Biochemist: The target is small ribosomal subunit protein bS6m.

Target sequence: MPRYELALILKAMKRPETAAALKRTIEALMDRGAVVRNLENLGERALPYKMSAHSQRHNRGGYFLVDFYAPTTTVESMMEYLSRDIDVIRPNIIKHPLTQEVKECEGIVPIPLEEKLYFAKKRK

Starting minibinder: SERIARLKSEIYKKIMKIMPLLDKANRKIKAGTLTKSEVNEINREMKALQRLIVALLKAGGGLSNLRFHIVTAFGEHRKMMQSLRDIKNQ

Structure prediction before any mutation:
């Protein structure tokens, strides 16, 4: 199974609400076949700019990283689920950038990004 | 080392510049107002970020505190590109 990293910005909430949102997130991953390796709490921080989510504006958020293994089909489903969660300001999932030490520079370099971008610009 | 610290600082600054551009672009896609020039600018900045990340890894540096920000920047860029592809296919 591929390894992914989920970057979450959650609403600034009291500890019980934050724990409940994280629990929902982990359960949703596991329900979709993920094996969660680690959850990192990076702390509550001022956002670098005002962000709007679910018809509310936010200037602070809780930052979390979730490291997990999952089938490739899990990512799209999980992103859709997280986009509907009113406590999630911003979710992002990408393939884990350091799954292999030296060869990871090729994995983190967005070669597919260049191809997709070039194709989109040509076809417009 | 000092070079690694400089590269990490440059990567962070580049990400903080790119993130507002990506957020604005994703809103403008939904409004149908995103221009080709704006896409070109974002892609130039993403390529510059990519070069800095490669330089850091080649220098033997780890991503460490930058992991969250890198995941976010490339994730948001992927969202933008997918949205543009979806509009083209309509």
């Amino acid at each position: 199974m591929p390894r992914y990293e989920l970057a979450l910005i959650l609403k600034a909430m009291k500890r019980p609400e934050t724990a409940a949102a994280l629990k929902r997130t982990i359960e949703a991953l596991m329900d979709r076949g993920a094996v969660v390796r680690n959850l990192e709490n990076l702390g509550e921080r001022a956002l670098p700019y005002k962000m709007s989510a679910h018809s509310q504006r936010h200037n602070r958020g809780g930052y979390f990283l979730v490291d997990f293994y999952a089938p490739t089909t899990t990512v799209e489903s999980m992103m859709e689920y997280l986009s509907r969660d009113i406590d999630v300001i911003r979710p992002n999932i990408i393939k884990h950038p350091l799954t292999q030490e030296v060869k990871e520079c090729e994995g983190i370099v967005p070669i597919p990004l260049e191809e997709k971008l070039y194709f989109a610009k040509k076809r417009k | 080392s000092e070079r690694i610290a400089r590269l990490k600082s440059e990567i962070y600054k580049k990400i903080m510049k790119i993130m507002p551009l990506l957020d604005k672009a994703n809103r403008k896609i939904k409004a149908g107002t995103l221009t080709k020039s704006e896409v070109n600018e974002i892609n130039r900045e993403m390529k510059a970020l990519q070069r800095l990340i490669v330089a850091l890894l080649k220098a033997g540096g780890g991503l460490s505190n930058l992991r969250f920000h890198i995941v976010t920047a490339f994730g948001e860029h992927r969202k933008m590109m997918q949205s543009l592809r979806d509009i083209k296919n309509q």

Structural biologist: Every structure and outcome here is predicted rather than measured.

Biochemist: What does Ala31Ser do in the binder's first helix?

Structural biologist: Ala31 has no stable contact with the target, and the substitution is predicted to be neutral. Serine finds no partner either, although the pose shifts. The starting design remains our reference.

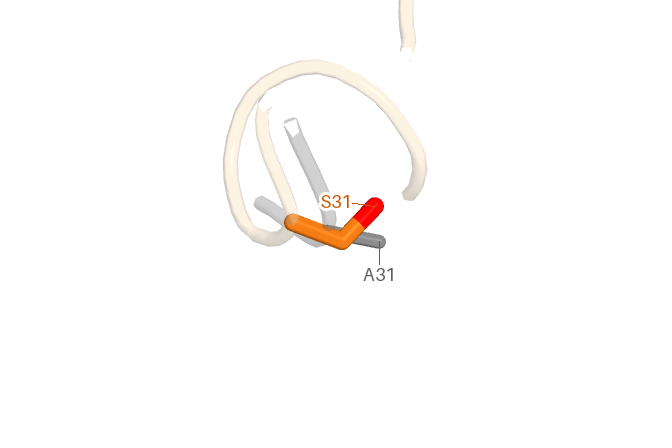
Ala31Ser, with the old side chain gray and the new one orange; target residues, otherwise blue, are too distant to appear. Throughout, dashed lines are the polar contacts of just the one model drawn; the discussion ignores those that don't recur across predictions.

Biochemist: And Lys36Val, in helix 2?

Structural biologist: Lys36 also lacks a steady partner. The modelled interface improves, making this mutant the reference. In a shifted pose, valine rests against target Phe119, suggesting that a compact hydrophobic group suits this loop better than a flexible charged one.

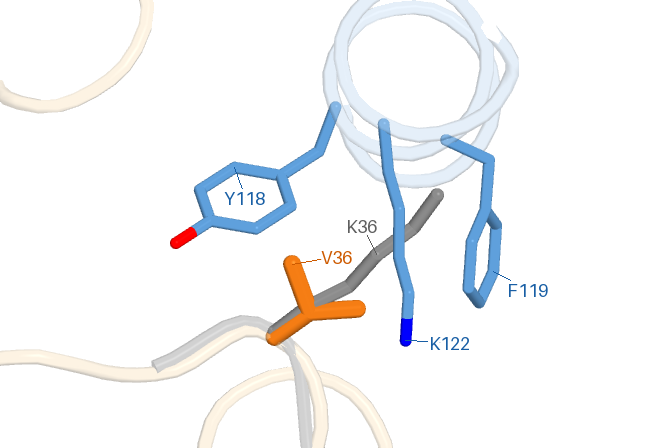
Lys36Val near target Tyr118, Phe119 and Lys122, with the old binder overlaid on the new pose.

Biochemist: What about Leu84Glu, in the binder's tail?

Structural biologist: Leu84 lies against target Tyr118. The substitution is predicted to be strongly deleterious, and no reliable pose emerges. A carboxylate is probably a poor replacement for hydrocarbon beside that ring.

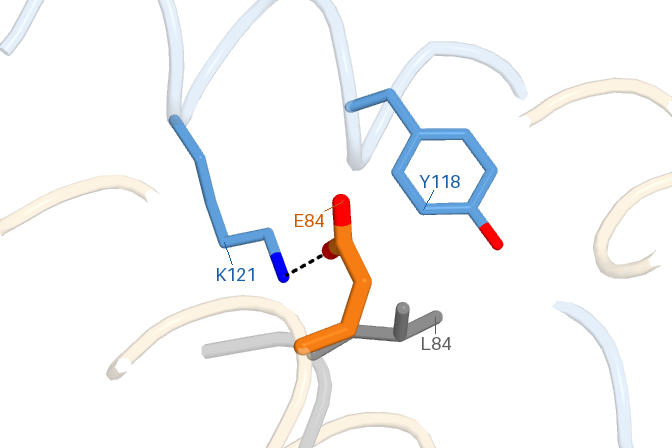
Leu84Glu with target Tyr118 and Lys121.

Biochemist: How does Glu76Ile fare in helix 3?

Structural biologist: Glu76 forms a salt bridge with target Arg90 and hydrogen bonds with target Asn92. The modelled interface deteriorates sharply, and the binder cannot be placed with confidence. The likely cause is that isoleucine's side chain offers neither charge nor hydrogen bonding.

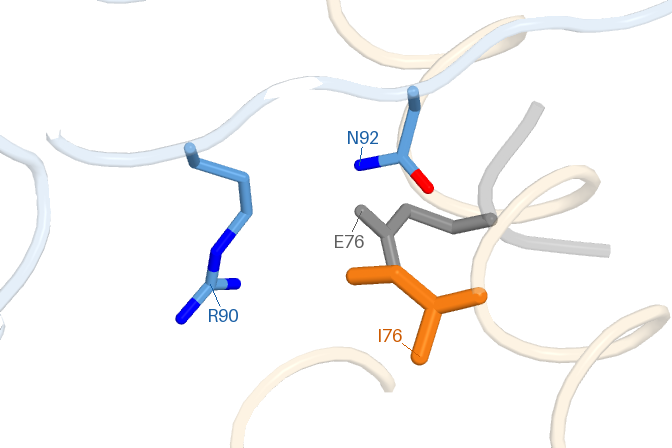
Glu76Ile with target Arg90 and Asn92.

Biochemist: What happens with Lys88Leu?

Structural biologist: Lys88, in the tail, only grazes target Leu117. Leucine is predicted to be deleterious. It makes no lasting contact, and the binder shifts, gaining some interactions but losing packing against target Ile111 and Leu65. The local contacts don't explain the result.

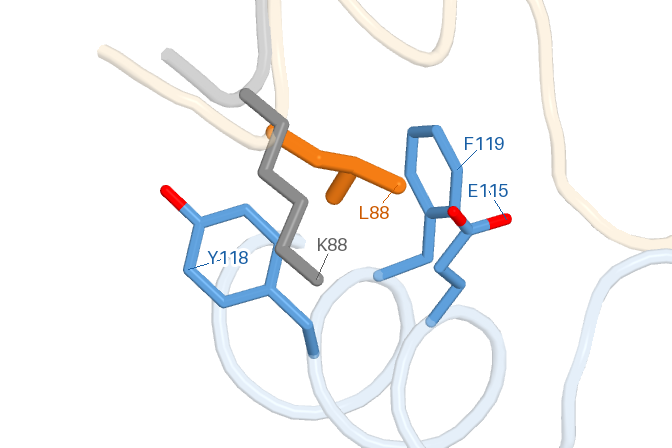
Lys88Leu near target Glu115, Tyr118 and Phe119, with the old binder overlaid on the new pose.

Biochemist: And Leu57Phe, in helix 2?

Structural biologist: Leu57 sits against target Val102. With phenylalanine, the modelled interface deteriorates. The ring meets target Gln100 and Cys105 instead, while binder Val36 and Leu84 lose their aromatic partners. The extra bulk may push the binder out of position.

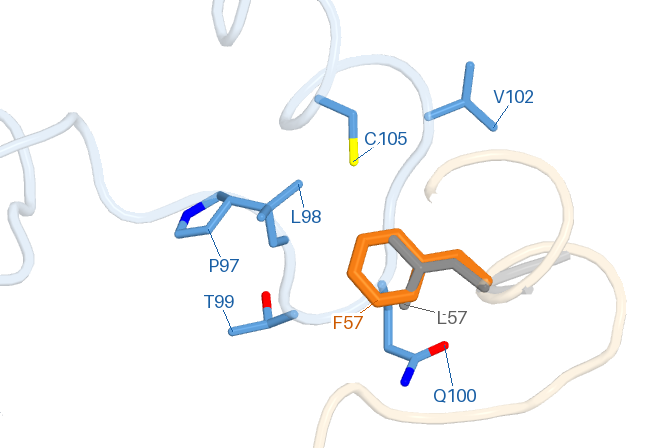
Leu57Phe with target residues including Gln100, Val102 and Cys105.

Biochemist: What does Glu76Ser give?

Structural biologist: This replaces the glutamate that engages target Arg90 and Asn92, and is predicted to be severely deleterious. Again there is no dependable pose. Since neither a small polar residue nor a hydrophobic one serves, glutamate's charge and reach probably matter.

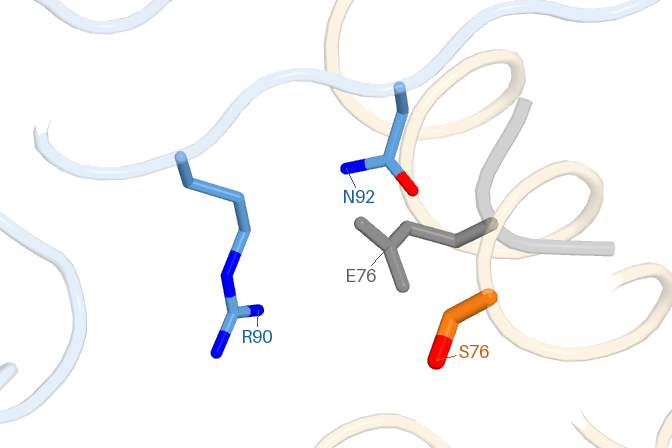
Glu76Ser with target Arg90 and Asn92.

Biochemist: How about Ile70Leu, in helix 3?

Structural biologist: Ile70 makes no consistent contact. The substitution is predicted to be beneficial and joins Lys36Val in the reference. Leucine reaches target Leu98, perhaps because it branches farther from the backbone, a shape that also suits helices. As the pose adjusts, binder Val36 trades target Phe119 for Ile111.

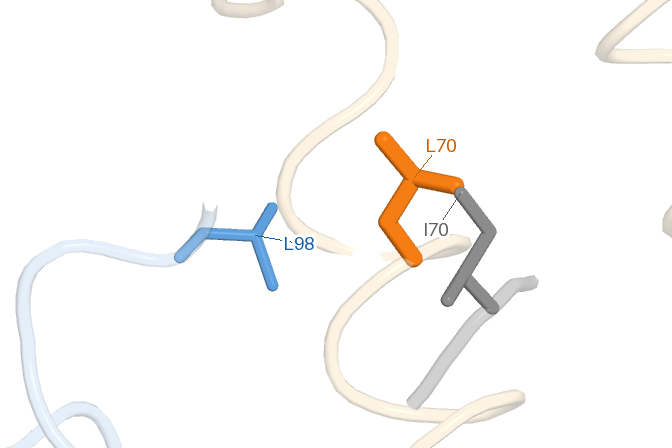
Ile70Leu with target Leu98.

Biochemist: And next door, Val71Ser?

Structural biologist: Val71 nestles against Ala7, Asn92 and Ile94 on the target's strands. Here the modelled interface deteriorates greatly. Serine still touches Ile94 and hydrogen bonds to target Glu5, but that apparently cannot repay the lost nonpolar packing.

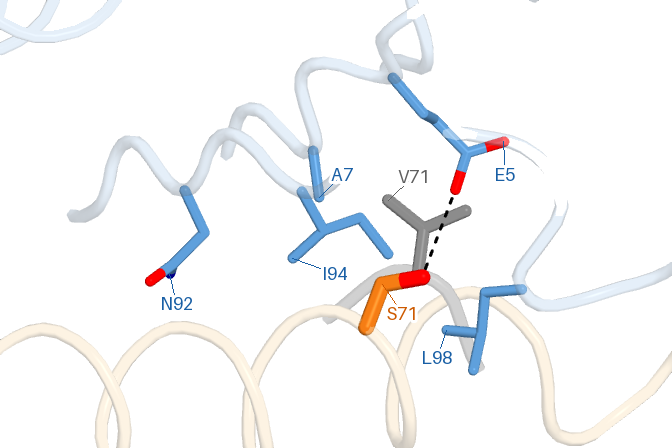
Val71Ser with target Glu5, Ala7, Asn92, Ile94 and Leu98.

Biochemist: What is the effect of Leu57Arg?

Structural biologist: In the current reference, Leu57 contacts target Thr99. Arginine is predicted to be deleterious. It merely brushes Thr99, and the shifted binder loses contacts with target Pro110 and Ile111. Like phenylalanine, it may be too large for this position.

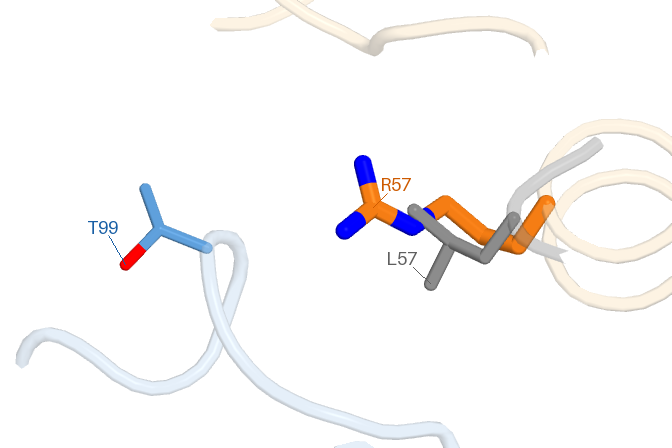
Leu57Arg with target Thr99.

Biochemist: What about Leu63Pro, in the loop before helix 3?

Structural biologist: Leu63 leans on target Leu98. The modelled interface deteriorates in this mutant. Proline loses that contact, and binder Met19 and Pro20 come away from target Tyr49 as the pose moves. Both the shorter reach and a stiffer backbone could contribute.

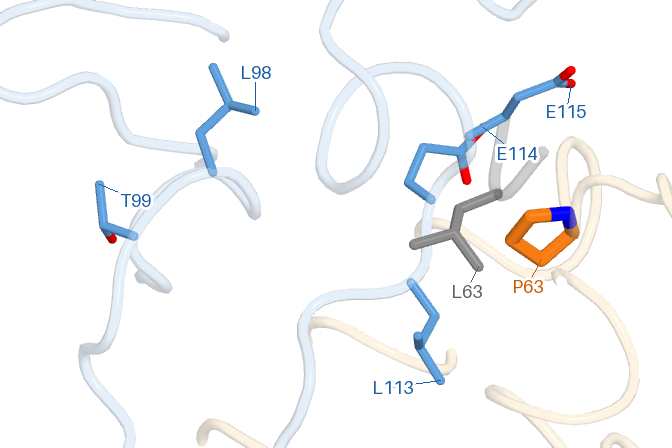
Leu63Pro with target residues including Leu98 and Thr99.

Biochemist: And Phe68Leu, in helix 3?

Structural biologist: Phe68 fits among target Ala7, Leu8, Ile9, Leu42, Tyr63, Phe64 and Leu65. The substitution is predicted to be highly deleterious. Of those partners, only Leu42 and Tyr63 remain, so leucine seems too small to cover this hydrophobic patch.

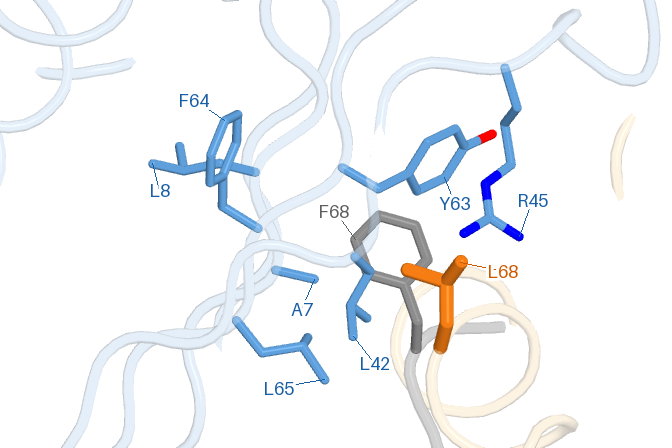
Phe68Leu with target residues including Ala7, Leu42, Tyr63 and Leu65.

Biochemist: How does Asp23Glu do in helix 1?

Structural biologist: Asp23 touches and hydrogen bonds to target Tyr49, and forms a salt bridge with target Arg90. The modelled interface deteriorates. Glutamate preserves the salt bridge but loses Tyr49, presumably because its extra methylene misplaces the carboxylate.

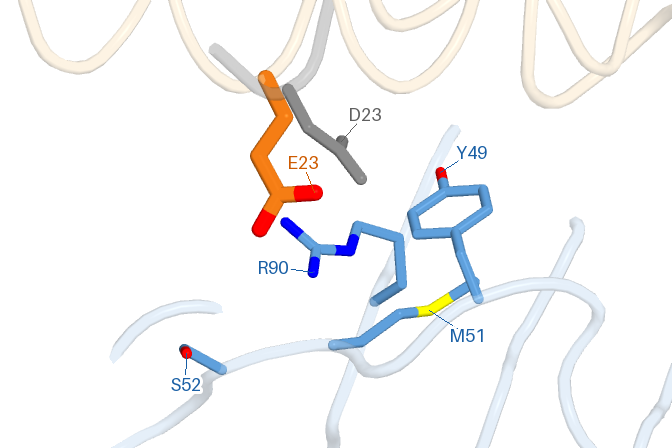
Asp23Glu with target Tyr49, Met51, Ser52 and Arg90.

Biochemist: And Asp23Met?

Structural biologist: Starting from the same aspartate contacts, this is also predicted to be deleterious. Methionine lies against target Tyr49, Met51 and Arg90 without either polar interaction. Both replacements lose the Tyr49 hydrogen bond, which suggests that charge or packing alone is insufficient.

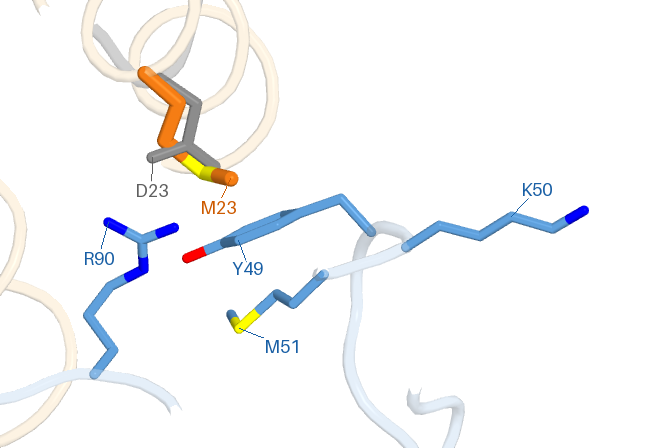
Asp23Met with target Tyr49, Lys50, Met51 and Arg90.

Biochemist: What comes of Ile29Met, farther along that helix?

Structural biologist: Ile29 touches target Phe119. The modelled interface improves, and the reference takes on this substitution. Methionine keeps the same partner, while binder Leu84 also meets Phe119 and binder Ser83 gains a backbone hydrogen bond with target Ala120. Methionine's flexibility may help the two chains settle together.

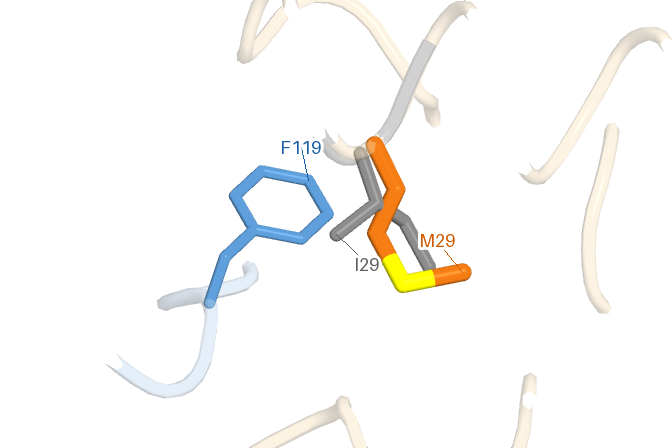
Ile29Met with target Phe119.

Biochemist: What about Val39Phe, in helix 2?

Structural biologist: Val39 makes only glancing contact with target Ile111 and Leu117. Phenylalanine is predicted to be deleterious. It packs against Ile111, but despite some new contacts elsewhere, binder Val36 loses target Leu113 and Leu117, and binder Leu34 loses target Phe119. The ring probably crowds its neighbours.

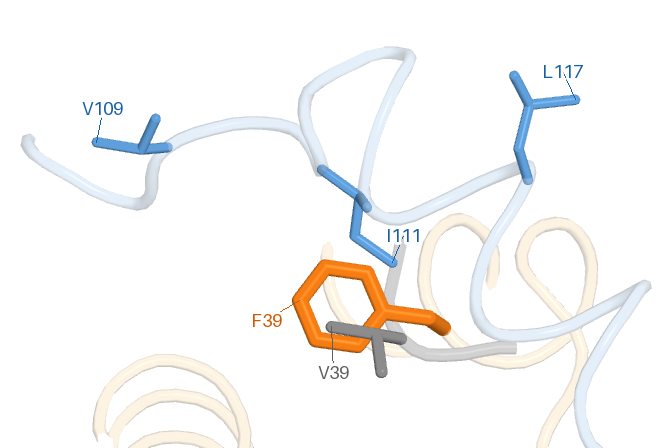
Val39Phe with target Val109, Ile111 and Leu117.

Biochemist: And Asn65Leu, in helix 3?

Structural biologist: Asn65 has no regular partner on the target. With leucine, the modelled interface deteriorates. The new side chain reaches target Leu42 and Arg45, while binder Glu76 loses its packing against target Arg90. That trade may be unfavorable, though the contacts don't settle the cause.

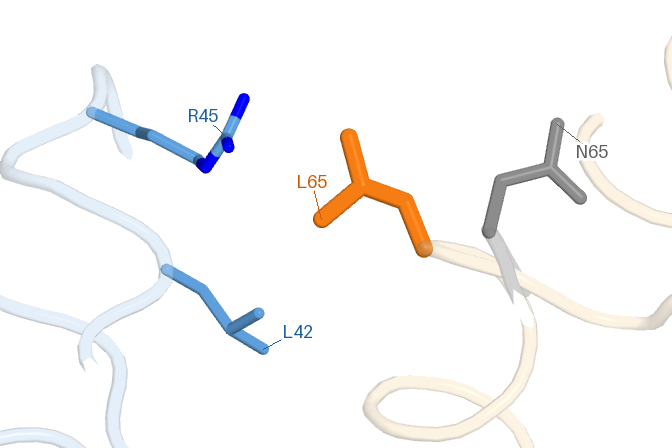
Asn65Leu with target Leu42 and Arg45.

Biochemist: Which design comes out best overall?

Structural biologist: The Ile29Met/Lys36Val/Ile70Leu mutant. Its modelled interface improves greatly on the starting one and is predicted with confidence.

Its sequence: SERIARLKSEIYKKIMKIMPLLDKANRKMKAGTLTVSEVNEINREMKALQRLIVALLKAGGGLSNLRFHLVTAFGEHRKMMQSLRDIKNQ

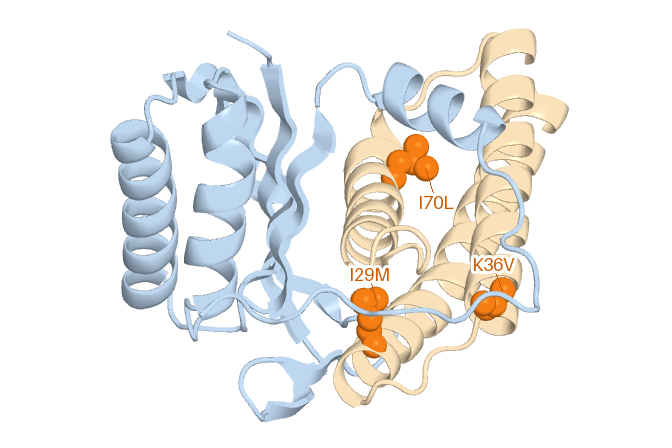
The final complex, with the target pale blue, the binder pale orange and the Ile29Met/Lys36Val/Ile70Leu side chains as orange spheres.

Biochemist: So what does this target want from a binder?

Structural biologist: The predictions favor hydrophobic anchors on the target's strands, with a large aromatic at binder position 68 and a compact nonpolar residue at 71. They also favor precisely placed binder acids around target Arg90: Glu76, which also engages target Asn92, and Asp23, whose length suits target Tyr49.

Along the target's C-terminal stretch, they prefer moderately sized hydrophobic side chains. Binder Leu63 and Leu70 suit target Leu98, binder Val36 suits target Ile111, Leu113 and Leu117, and binder Met29 and Leu84 suit target Phe119.

On the binder, they disfavor shrinking Phe68, replacing either acid, polarity at 71, negative charge at 84, proline at 63 and extra bulk at 39 or 57. Added hydrophobicity is no general recipe, as leucine at 65 or 88 shows. New contacts seem to help when they fit alongside the existing anchors.